Mutations in a nanobody against a putative peptidoglycan binding domain-containing protein

The target, from Aneurinibacillus thermoaerophilus: MRNRDIEELYEKVPVGTIVIVEGPITGHKDLTYHVLVRGSRGTLVQLVQNHLRAAGFYHGTCHGIFDRSTEQAVTQFQKQSNLPVTKQIHETDLLYLGIIE

The starting nanobody (VHH): QVQLQESGGGLVQAGGSLRLSCAASGRTDSLSRMAWFRQTPGKEREFVAAITLSRGRTLYADSVKGRLTISRGNAKNTVSLQMNVLKPDDTAVYYCAADERYYGPGNTYWGQGTQVTVSS

Backbone model:
């Protein structure tokens, strides 16, 4: 629904991925996603923080900066989900958080 | 609440193929995705592949892309893992996993595991 209304407001970025979602992404199975690491910034980081908070892993402000608190939340999420504990957000993490479907 | 039953493991020569299956039973309406993991002795469980039950979106570990294919049977809450061009490094116990709809990974259900052995 809302993720189907992605506007052309977002600037061109290098080949990789741009994901702008307010809810689960539907119908966009050929999208690829940028890896988020400590120090990453932007709307996708903010979305990850919101989903981690909803899941009970993150307790801070969803400010869109992949800081230490965010990294700790990602780490705990990965451990409890039996995912690779990369401390980073890869496409698999986005799927398990419910950000993409 | 949810029981997972795996089948299809066995011994196969390098370069060979196997097809694993997993059927979910019980209270399956809340399941959102199913996955395969594998584990060798002395190592942690490793993600292999996942598929969403809503739209069939698939994800794979880099080590298995192009060789392993996860698929679903929509009406049965059944997933399979087609394993082609098997290598000795693919030897492991393969576990089926299923997760409930929302966040909170404590709602993961696991099968008993099925042994896959790839001889050189």
């Amino acid at each position: 629904m809302r993720n189907r209304d992605i506007e052309e407001l977002y600037e061109k970025v290098p080949v990789g991925t741009i994901v702008i979602v307010e809810g689960p992404i539907t119908g966009h199975k050929d999208l690829t996603y940028h890896v988020l690491v400590r120090g990453s910034r932007g709307t996708l980081v903010q979305l990850v923080q919101n989903h981690l908070r909803a899941a009970g892993f993150y307790h801070g402000t969803c400010h869109g900066i992949f800081d230490r608190s965010t990294e700790q939340a990602v780490t705990q999420f990965q451990k409890q989900s039996n995912l690779p504990v990369t401390k980073q957000i890869h496409e698999t993490d986005l799927l398990y958080l419910g950000i993409i479907e | 609440q949810v029981q997972l039953q795996e089948s299809g493991g066995g011994l196969v020569q390098a370069g060979g193929s196997l097809r694993l299956s997993c059927a979910a039973s019980g209270r399956t309406d809340s399941l959102s995705r199913m996955a395969w993991f594998r584990q060798t002795p002395g190592k942690e469980r490793e993600f292999v592949a996942a598929i969403t039950l809503s739209r069939g979106r698939t994800l794979y570990a880099d080590s298995v892309k192009g060789r392993l294919t996860i698929s679903r049977g929509n009406a049965k809450n059944t997933v399979s893992l087609q394993m082609n061009v098997l290598k000795p490094d693919d030897t492991a116990v393969y576990y089926c996993a299923a997760d409930e709809r929302y966040y909170g990974p404590g709602n993961t259900y696991w099968g008993q595991g099925t042994q896959v052995t790839v001889s050189s």

Residues are numbered sequentially along each chain, not by an antibody scheme. All structures and effects on binding are computed rather than measured, and may be mistaken.

The site centres on a target helix bearing E91, T92, L95 and Y96, and on the chain's last residues, I100 and E101. In the starting complex, R33 of the binder's CDR1 hydrogen-bonds to the backbone of target Y96. CDR2 covers target L95 and reaches the acidic E91 and E101. Framework residues F37, F47 and W110 between them meet target N82, L83, T92 and Y96, while P105 of CDR3 lies against target F57, Q80 and S81. Each variant adds mutations to the working design, the best so far, and is compared with it. All mutations are in the binder.

(1) S54R alters a CDR2 serine that hydrogen-bonds to target E101, and G106S a CDR3 glycine with no steady target contact. By the model, the variant is more likely to bind, and it becomes the working design. Binder R54 forms a salt bridge with target E101, S106 stays out of contact, and binder P105 leaves target Q80. Pairing opposite charges is the probable benefit, although a contribution from G106S cannot be excluded.

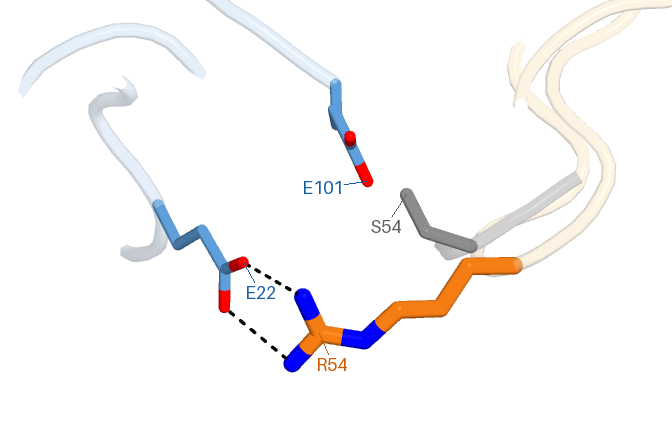
S54R near target E22 and E101, with the old side chain in gray, the new one in orange and target residues in blue. Only one of the repeated predictions is pictured each time, with dashes for its possible hydrogen bonds; some don't hold up in repeat predictions, and the text doesn't count them.

(2) R33Y replaces the CDR1 arginine, which at this stage lies against target L95 and Y96 and hydrogen-bonds to the L95 backbone. Y103L replaces a CDR3 tyrosine that grazes target L97. The model finds this variant far less likely to bind, and it is dropped. No reliable complex emerges, so new contacts cannot be read. Arginine suits the exposed backbone carbonyls at a helix end, and a rigid tyrosine may fail to reach them, but Y103L could also be responsible.

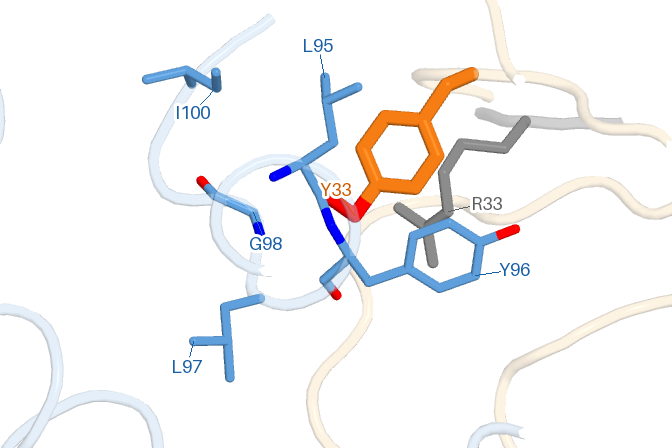
R33Y with target L95, Y96, L97, G98 and I100.

(3) D99N turns a CDR3 aspartate, in marginal contact with target Y96, into its neutral amide. Binding becomes far more likely by the model, and the mutation is carried forward. N99 is just as marginal a contact, and the gains appear elsewhere: binder F47 meets target Y96, while binder R101 hydrogen-bonds to the backbone of target G98 and rests against target E101. Removing a negative charge with little change in shape may let CDR3 settle against this acidic end of the target.

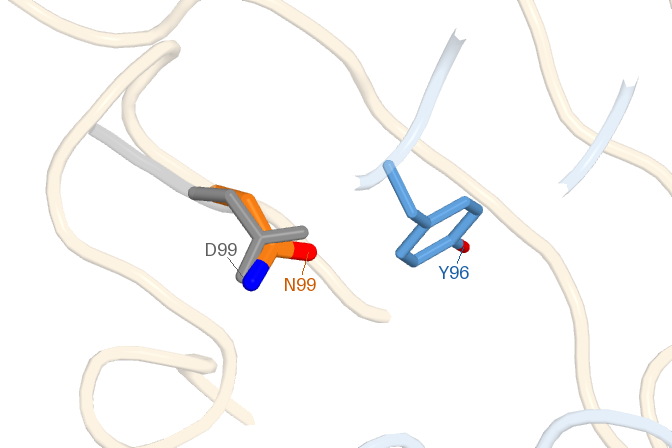
D99N beside target Y96.

(4) R55K changes a CDR2 arginine resting against target E101. Y102W enlarges a CDR3 tyrosine that contacts target I18, I20, H51 and G98. The pair leaves the binder less likely to bind, by the model, and is not kept. K55 still meets target E101, but W102 retains only target H51. The larger ring probably fits this patch less well, though the lysine's effect is not separated.

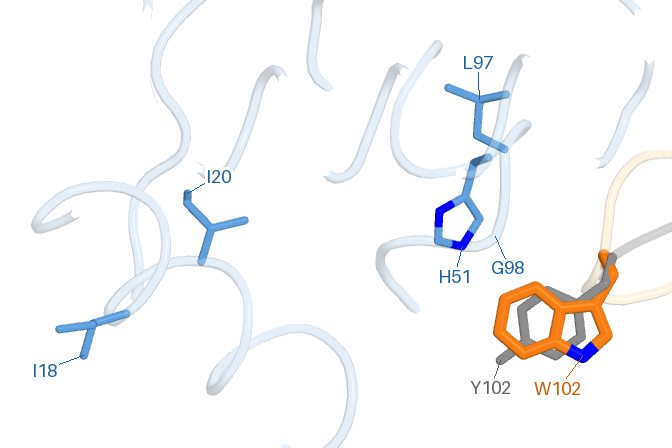
Y102W with target I18, I20, H51, L97 and G98.

(5) N99K and S106K put lysines into CDR3, where the asparagine brushes target Y96 and the serine has no steady partner. According to the model, binding is far less likely, so both are discarded. The binder shifts, with K99 against target Y96 and K106 out of contact. Binder T52 and Y103 gain hydrogen bonds to the target backbone, but binder R101 loses its bond to target G98, F47 leaves target Y96, and R57 loses its packing against target E101. Position 99 may need a compact neutral residue rather than simply more positive charge, although S106K confounds the comparison.

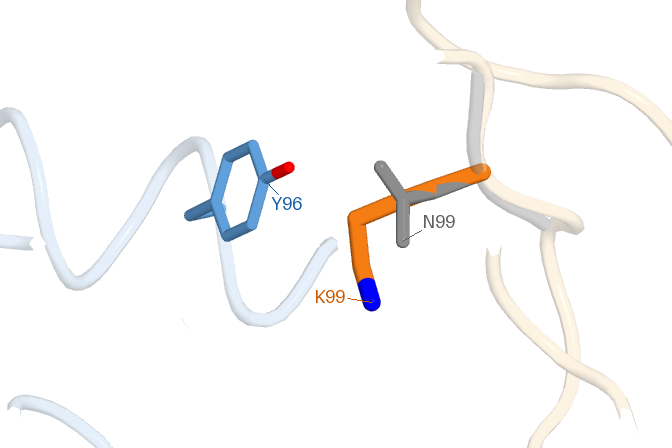
N99K beside target Y96, with the old binder laid onto the new pose.

(6) R33I replaces the arginine that now hydrogen-bonds to the backbones of both target L95 and Y96. T52W replaces a CDR2 threonine lying against target L95 and E101. The variant is much less likely to bind by the model's estimate, and the working design stands. The binder cannot be placed with confidence. An isoleucine side chain donates no hydrogen bonds, and tryptophan may overfill the threonine's space; either could suffice.

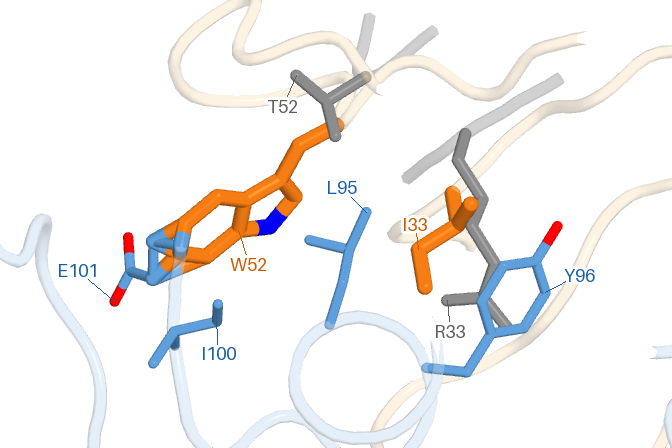
T52W and R33I with target L95, Y96, I100 and E101.

(7) T52L alters the same threonine, against target L95 and E101, and P105G removes a CDR3 proline that currently has no steady target contact. The modelled likelihood of binding falls sharply, and neither is retained. The model settles on no trustworthy pose. Leucine is bulkier than threonine and lacks its hydroxyl, while glycine may loosen a loop that proline holds in shape.

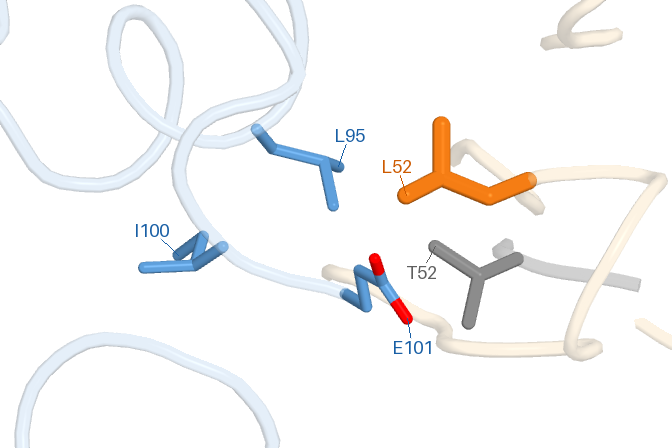
T52L with target L95, I100 and E101.

(8) A50Y enlarges a CDR2 alanine at the edge of contact with target Y96, and R54E reverses the charge of the arginine paired with target E101. This combination is far less likely to bind, by the model, and is set aside. Its placement on the target is uncertain. A glutamate would be expected to repel target E101, and there may be no room for a tyrosine beside target Y96.

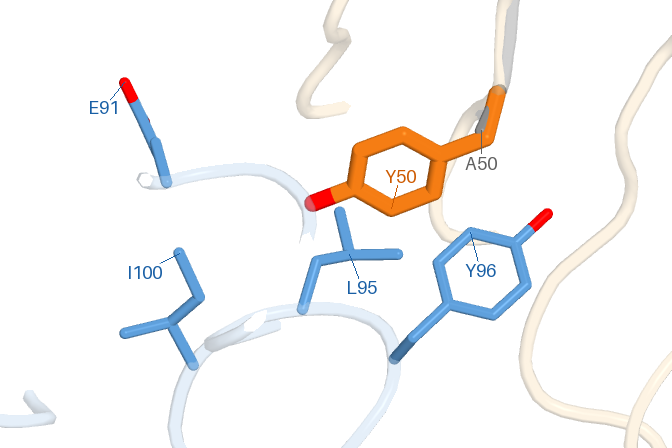
A50Y with target E91, L95, Y96 and I100, the variant laid onto the earlier design's pose.

(9) A50G removes the methyl group that grazes target Y96, and T52N puts an amide in place of the threonine against target L95 and E101. The model rates binding far less likely, and the working design is unchanged. No dependable interface is predicted. These modest substitutions suggest that crowding is not the only hazard: the β-branched threonine and the alanine may both support the shape of CDR2.

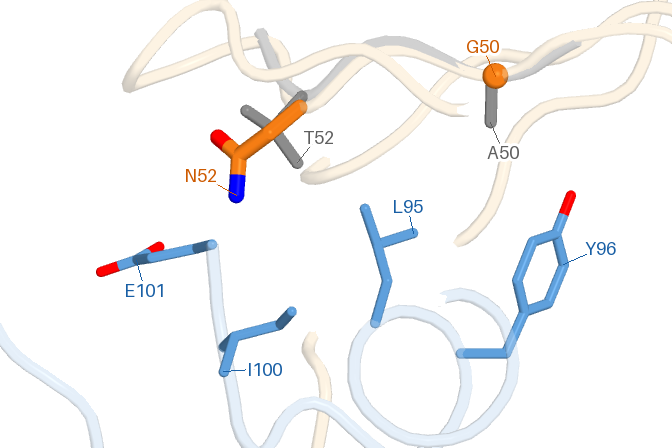
T52N and A50G with target L95, Y96, I100 and E101, the variant laid onto the earlier design's pose.

(10) T52Y places a ring where threonine meets target L95 and E101. L59I changes the branching of a CDR2 leucine that spans target E91, T92 and L95. By the model, the result is much less likely to bind, and it is not adopted. The complex is too uncertain to interpret. Both positions face target L95, so a disturbed fit around that leucine is a plausible cause.

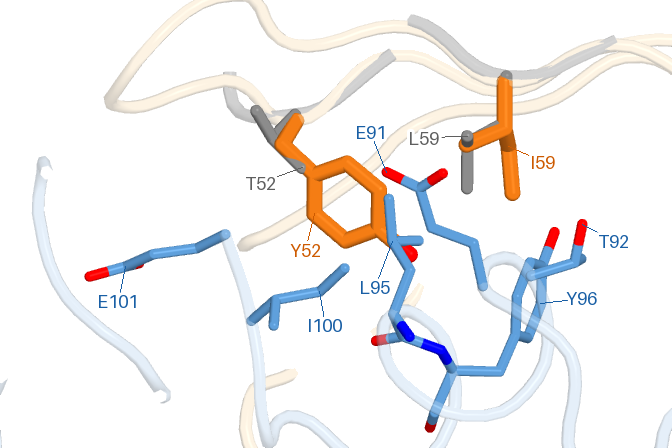
T52Y and L59I with target E91, T92, L95, Y96, I100 and E101, the variant laid onto the earlier design's pose.

(11) R54S returns the arginine paired with target E101 to serine, and P105S replaces the CDR3 proline, which has no steady partner. Binding is far less likely in the model's view, and both mutations are dropped. S54 hydrogen-bonds to target E101 and S105 brushes target Q80, but the pose moves: binder F47 leaves target L83 and binder R101 leaves target G98. The lost salt bridge and a more flexible CDR3 may both contribute.

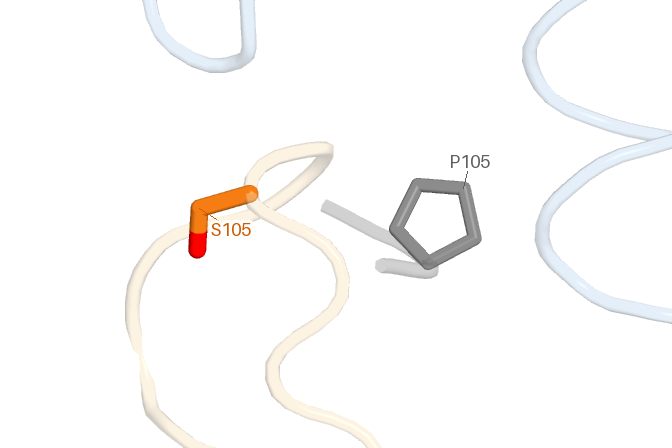
P105S, with the old binder laid onto the new pose and no target residue close enough to be drawn.

(12) L59R puts a charge in place of the leucine lying across target E91, T92 and L95. The model makes this variant less likely to bind, so leucine stays. R59 keeps all three contacts and forms a salt bridge with target E91, but binder R57 loses its own bridge to that glutamate. Binder T52 gains a hydrogen bond to the backbone of target E101, while R33 loses its bond to target L95 and F47 leaves target Y96. The new arginine appears to take over an existing charge pair while unsettling the centre of the interface.

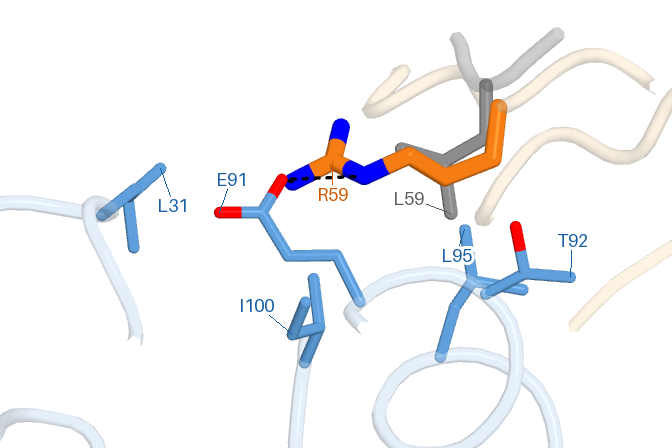
L59R with target L31, E91, T92, L95 and I100.

(13) R54Y and R55L remove two CDR2 arginines, the first forming a salt bridge with target E101 and the second resting against it. The variant is less likely to bind, by the model, and is not carried forward. L55 maintains the contact, whereas Y54 has no steady partner. Reduced positive charge near the glutamate is the likely cost. The decline is smaller than in variant 11, which also lacks the bridge, hinting that P105S matters there.

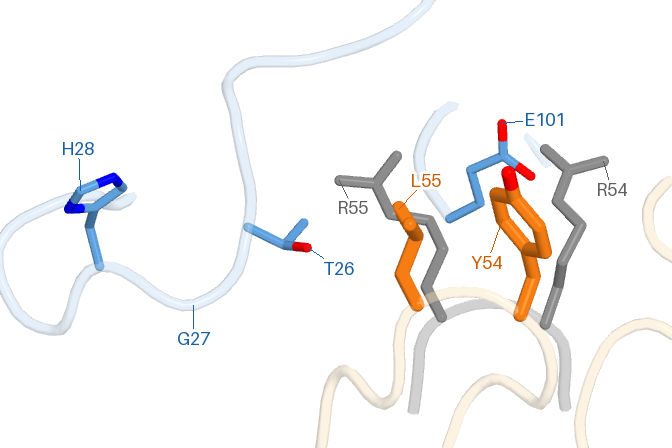
R55L and R54Y with target T26, G27, H28 and E101.

(14) T52I swaps the hydroxyl of the threonine against target L95 and E101 for an ethyl group, and R54Y replaces the arginine paired with target E101. Modelled binding becomes far less likely, and the pair is discarded. No credible pose is found. Since variant 13 holds a pose with Y54, T52I is the likelier cause, which suggests that β-branching alone cannot substitute for threonine's size and hydroxyl.

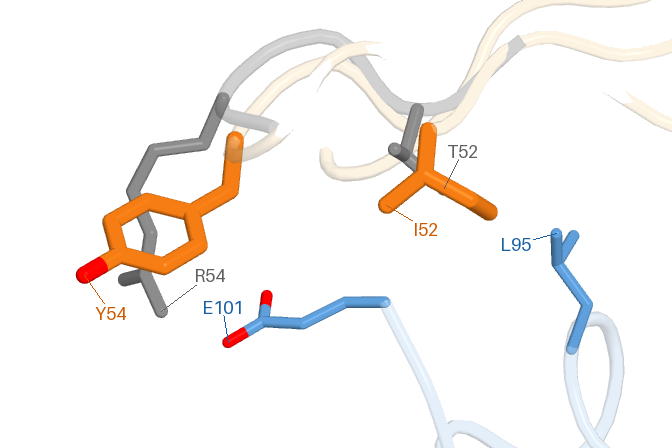
T52I and R54Y with target L95 and E101, the variant laid onto the earlier design's pose.

(15) R33E reverses the charge of the arginine bonded to the backbones of target L95 and Y96, and A50L enlarges the alanine just reaching target Y96. The model judges the variant much less likely to bind, and neither mutation is kept. The binder's position is left unresolved. A carboxylate cannot donate hydrogen bonds to backbone carbonyls, and the leucine may add crowding.

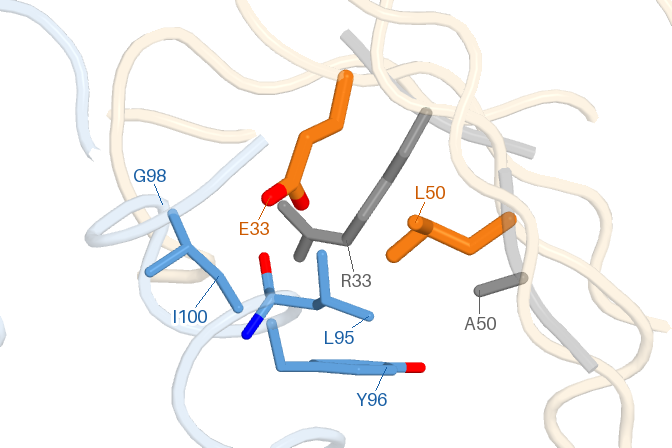
R33E and A50L with target L95, Y96, G98 and I100.

(16) T58A in CDR2 and G104R in CDR3 change two residues without steady target contacts. By the model, this variant is more likely to bind, and it becomes the working design. A58 stays out of contact, while R104 lies against target A54 and A55 and hydrogen-bonds to the A54 backbone. Binder Y103 gains target S81, and binder F47 forms a backbone-to-backbone hydrogen bond with target N82. The arginine probably helps by extending the interface to another helix, though T58A is not tested separately.

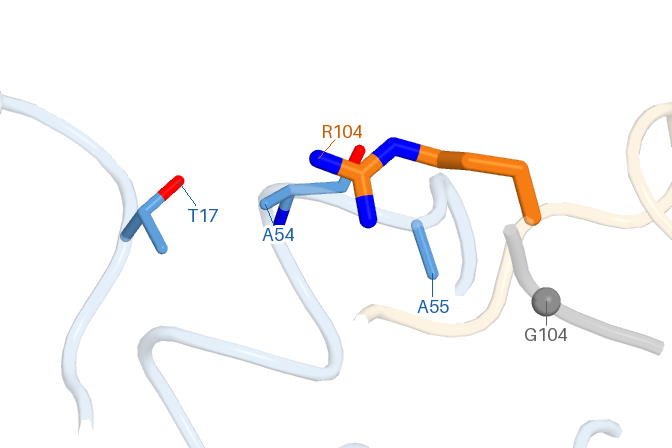
G104R with target T17, A54 and A55.

The best design carries S54R, T58A, D99N, G104R and G106S. By the model it is far more likely to bind than the starting nanobody, and its interface is predicted with confidence.

Its sequence: QVQLQESGGGLVQAGGSLRLSCAASGRTDSLSRMAWFRQTPGKEREFVAAITLRRGRALYADSVKGRLTISRGNAKNTVSLQMNVLKPDDTAVYYCAANERYYRPSNTYWGQGTQVTVSS

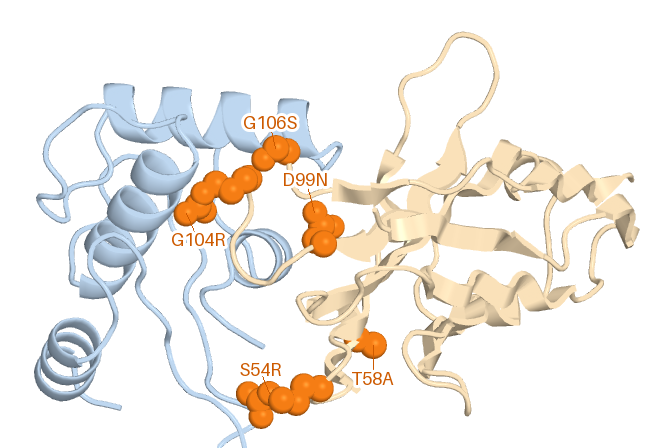
The whole final complex, with the target in pale blue, the binder in pale orange and side chains that differ from the start as orange spheres.

For this target, the predictions favor a close fit around L95 and Y96, bordered by arginines. At the centre, binder R33 donates hydrogen bonds to the target backbone, with small A50 and T52 and nonpolar L59 alongside. Every variant altering binder position 33, 50 or 52 loses a reliable pose, though each carries two mutations. Framework F37 and F47, never varied, cover target N82, L83, T92 and Y96. At the acidic edge, binder R54 and R101 pair with target E101, and binder R57 with target E91. In CDR3, the clearest preference is for neutral asparagine over aspartate at 99. The favored loop also has Y102 against target H51 and G98, Y103 against target F57, F77, S81 and Y96, R104 at target A54 and A55, and proline at 105.

The predictions argue against changing the size or polarity of the central residues, removing or reversing the positive charge facing target E101, and adding a second arginine that competes for target E91. More tentatively, they disfavor lysines at binder positions 99 and 106, tryptophan at 102 and replacement of the proline at 105.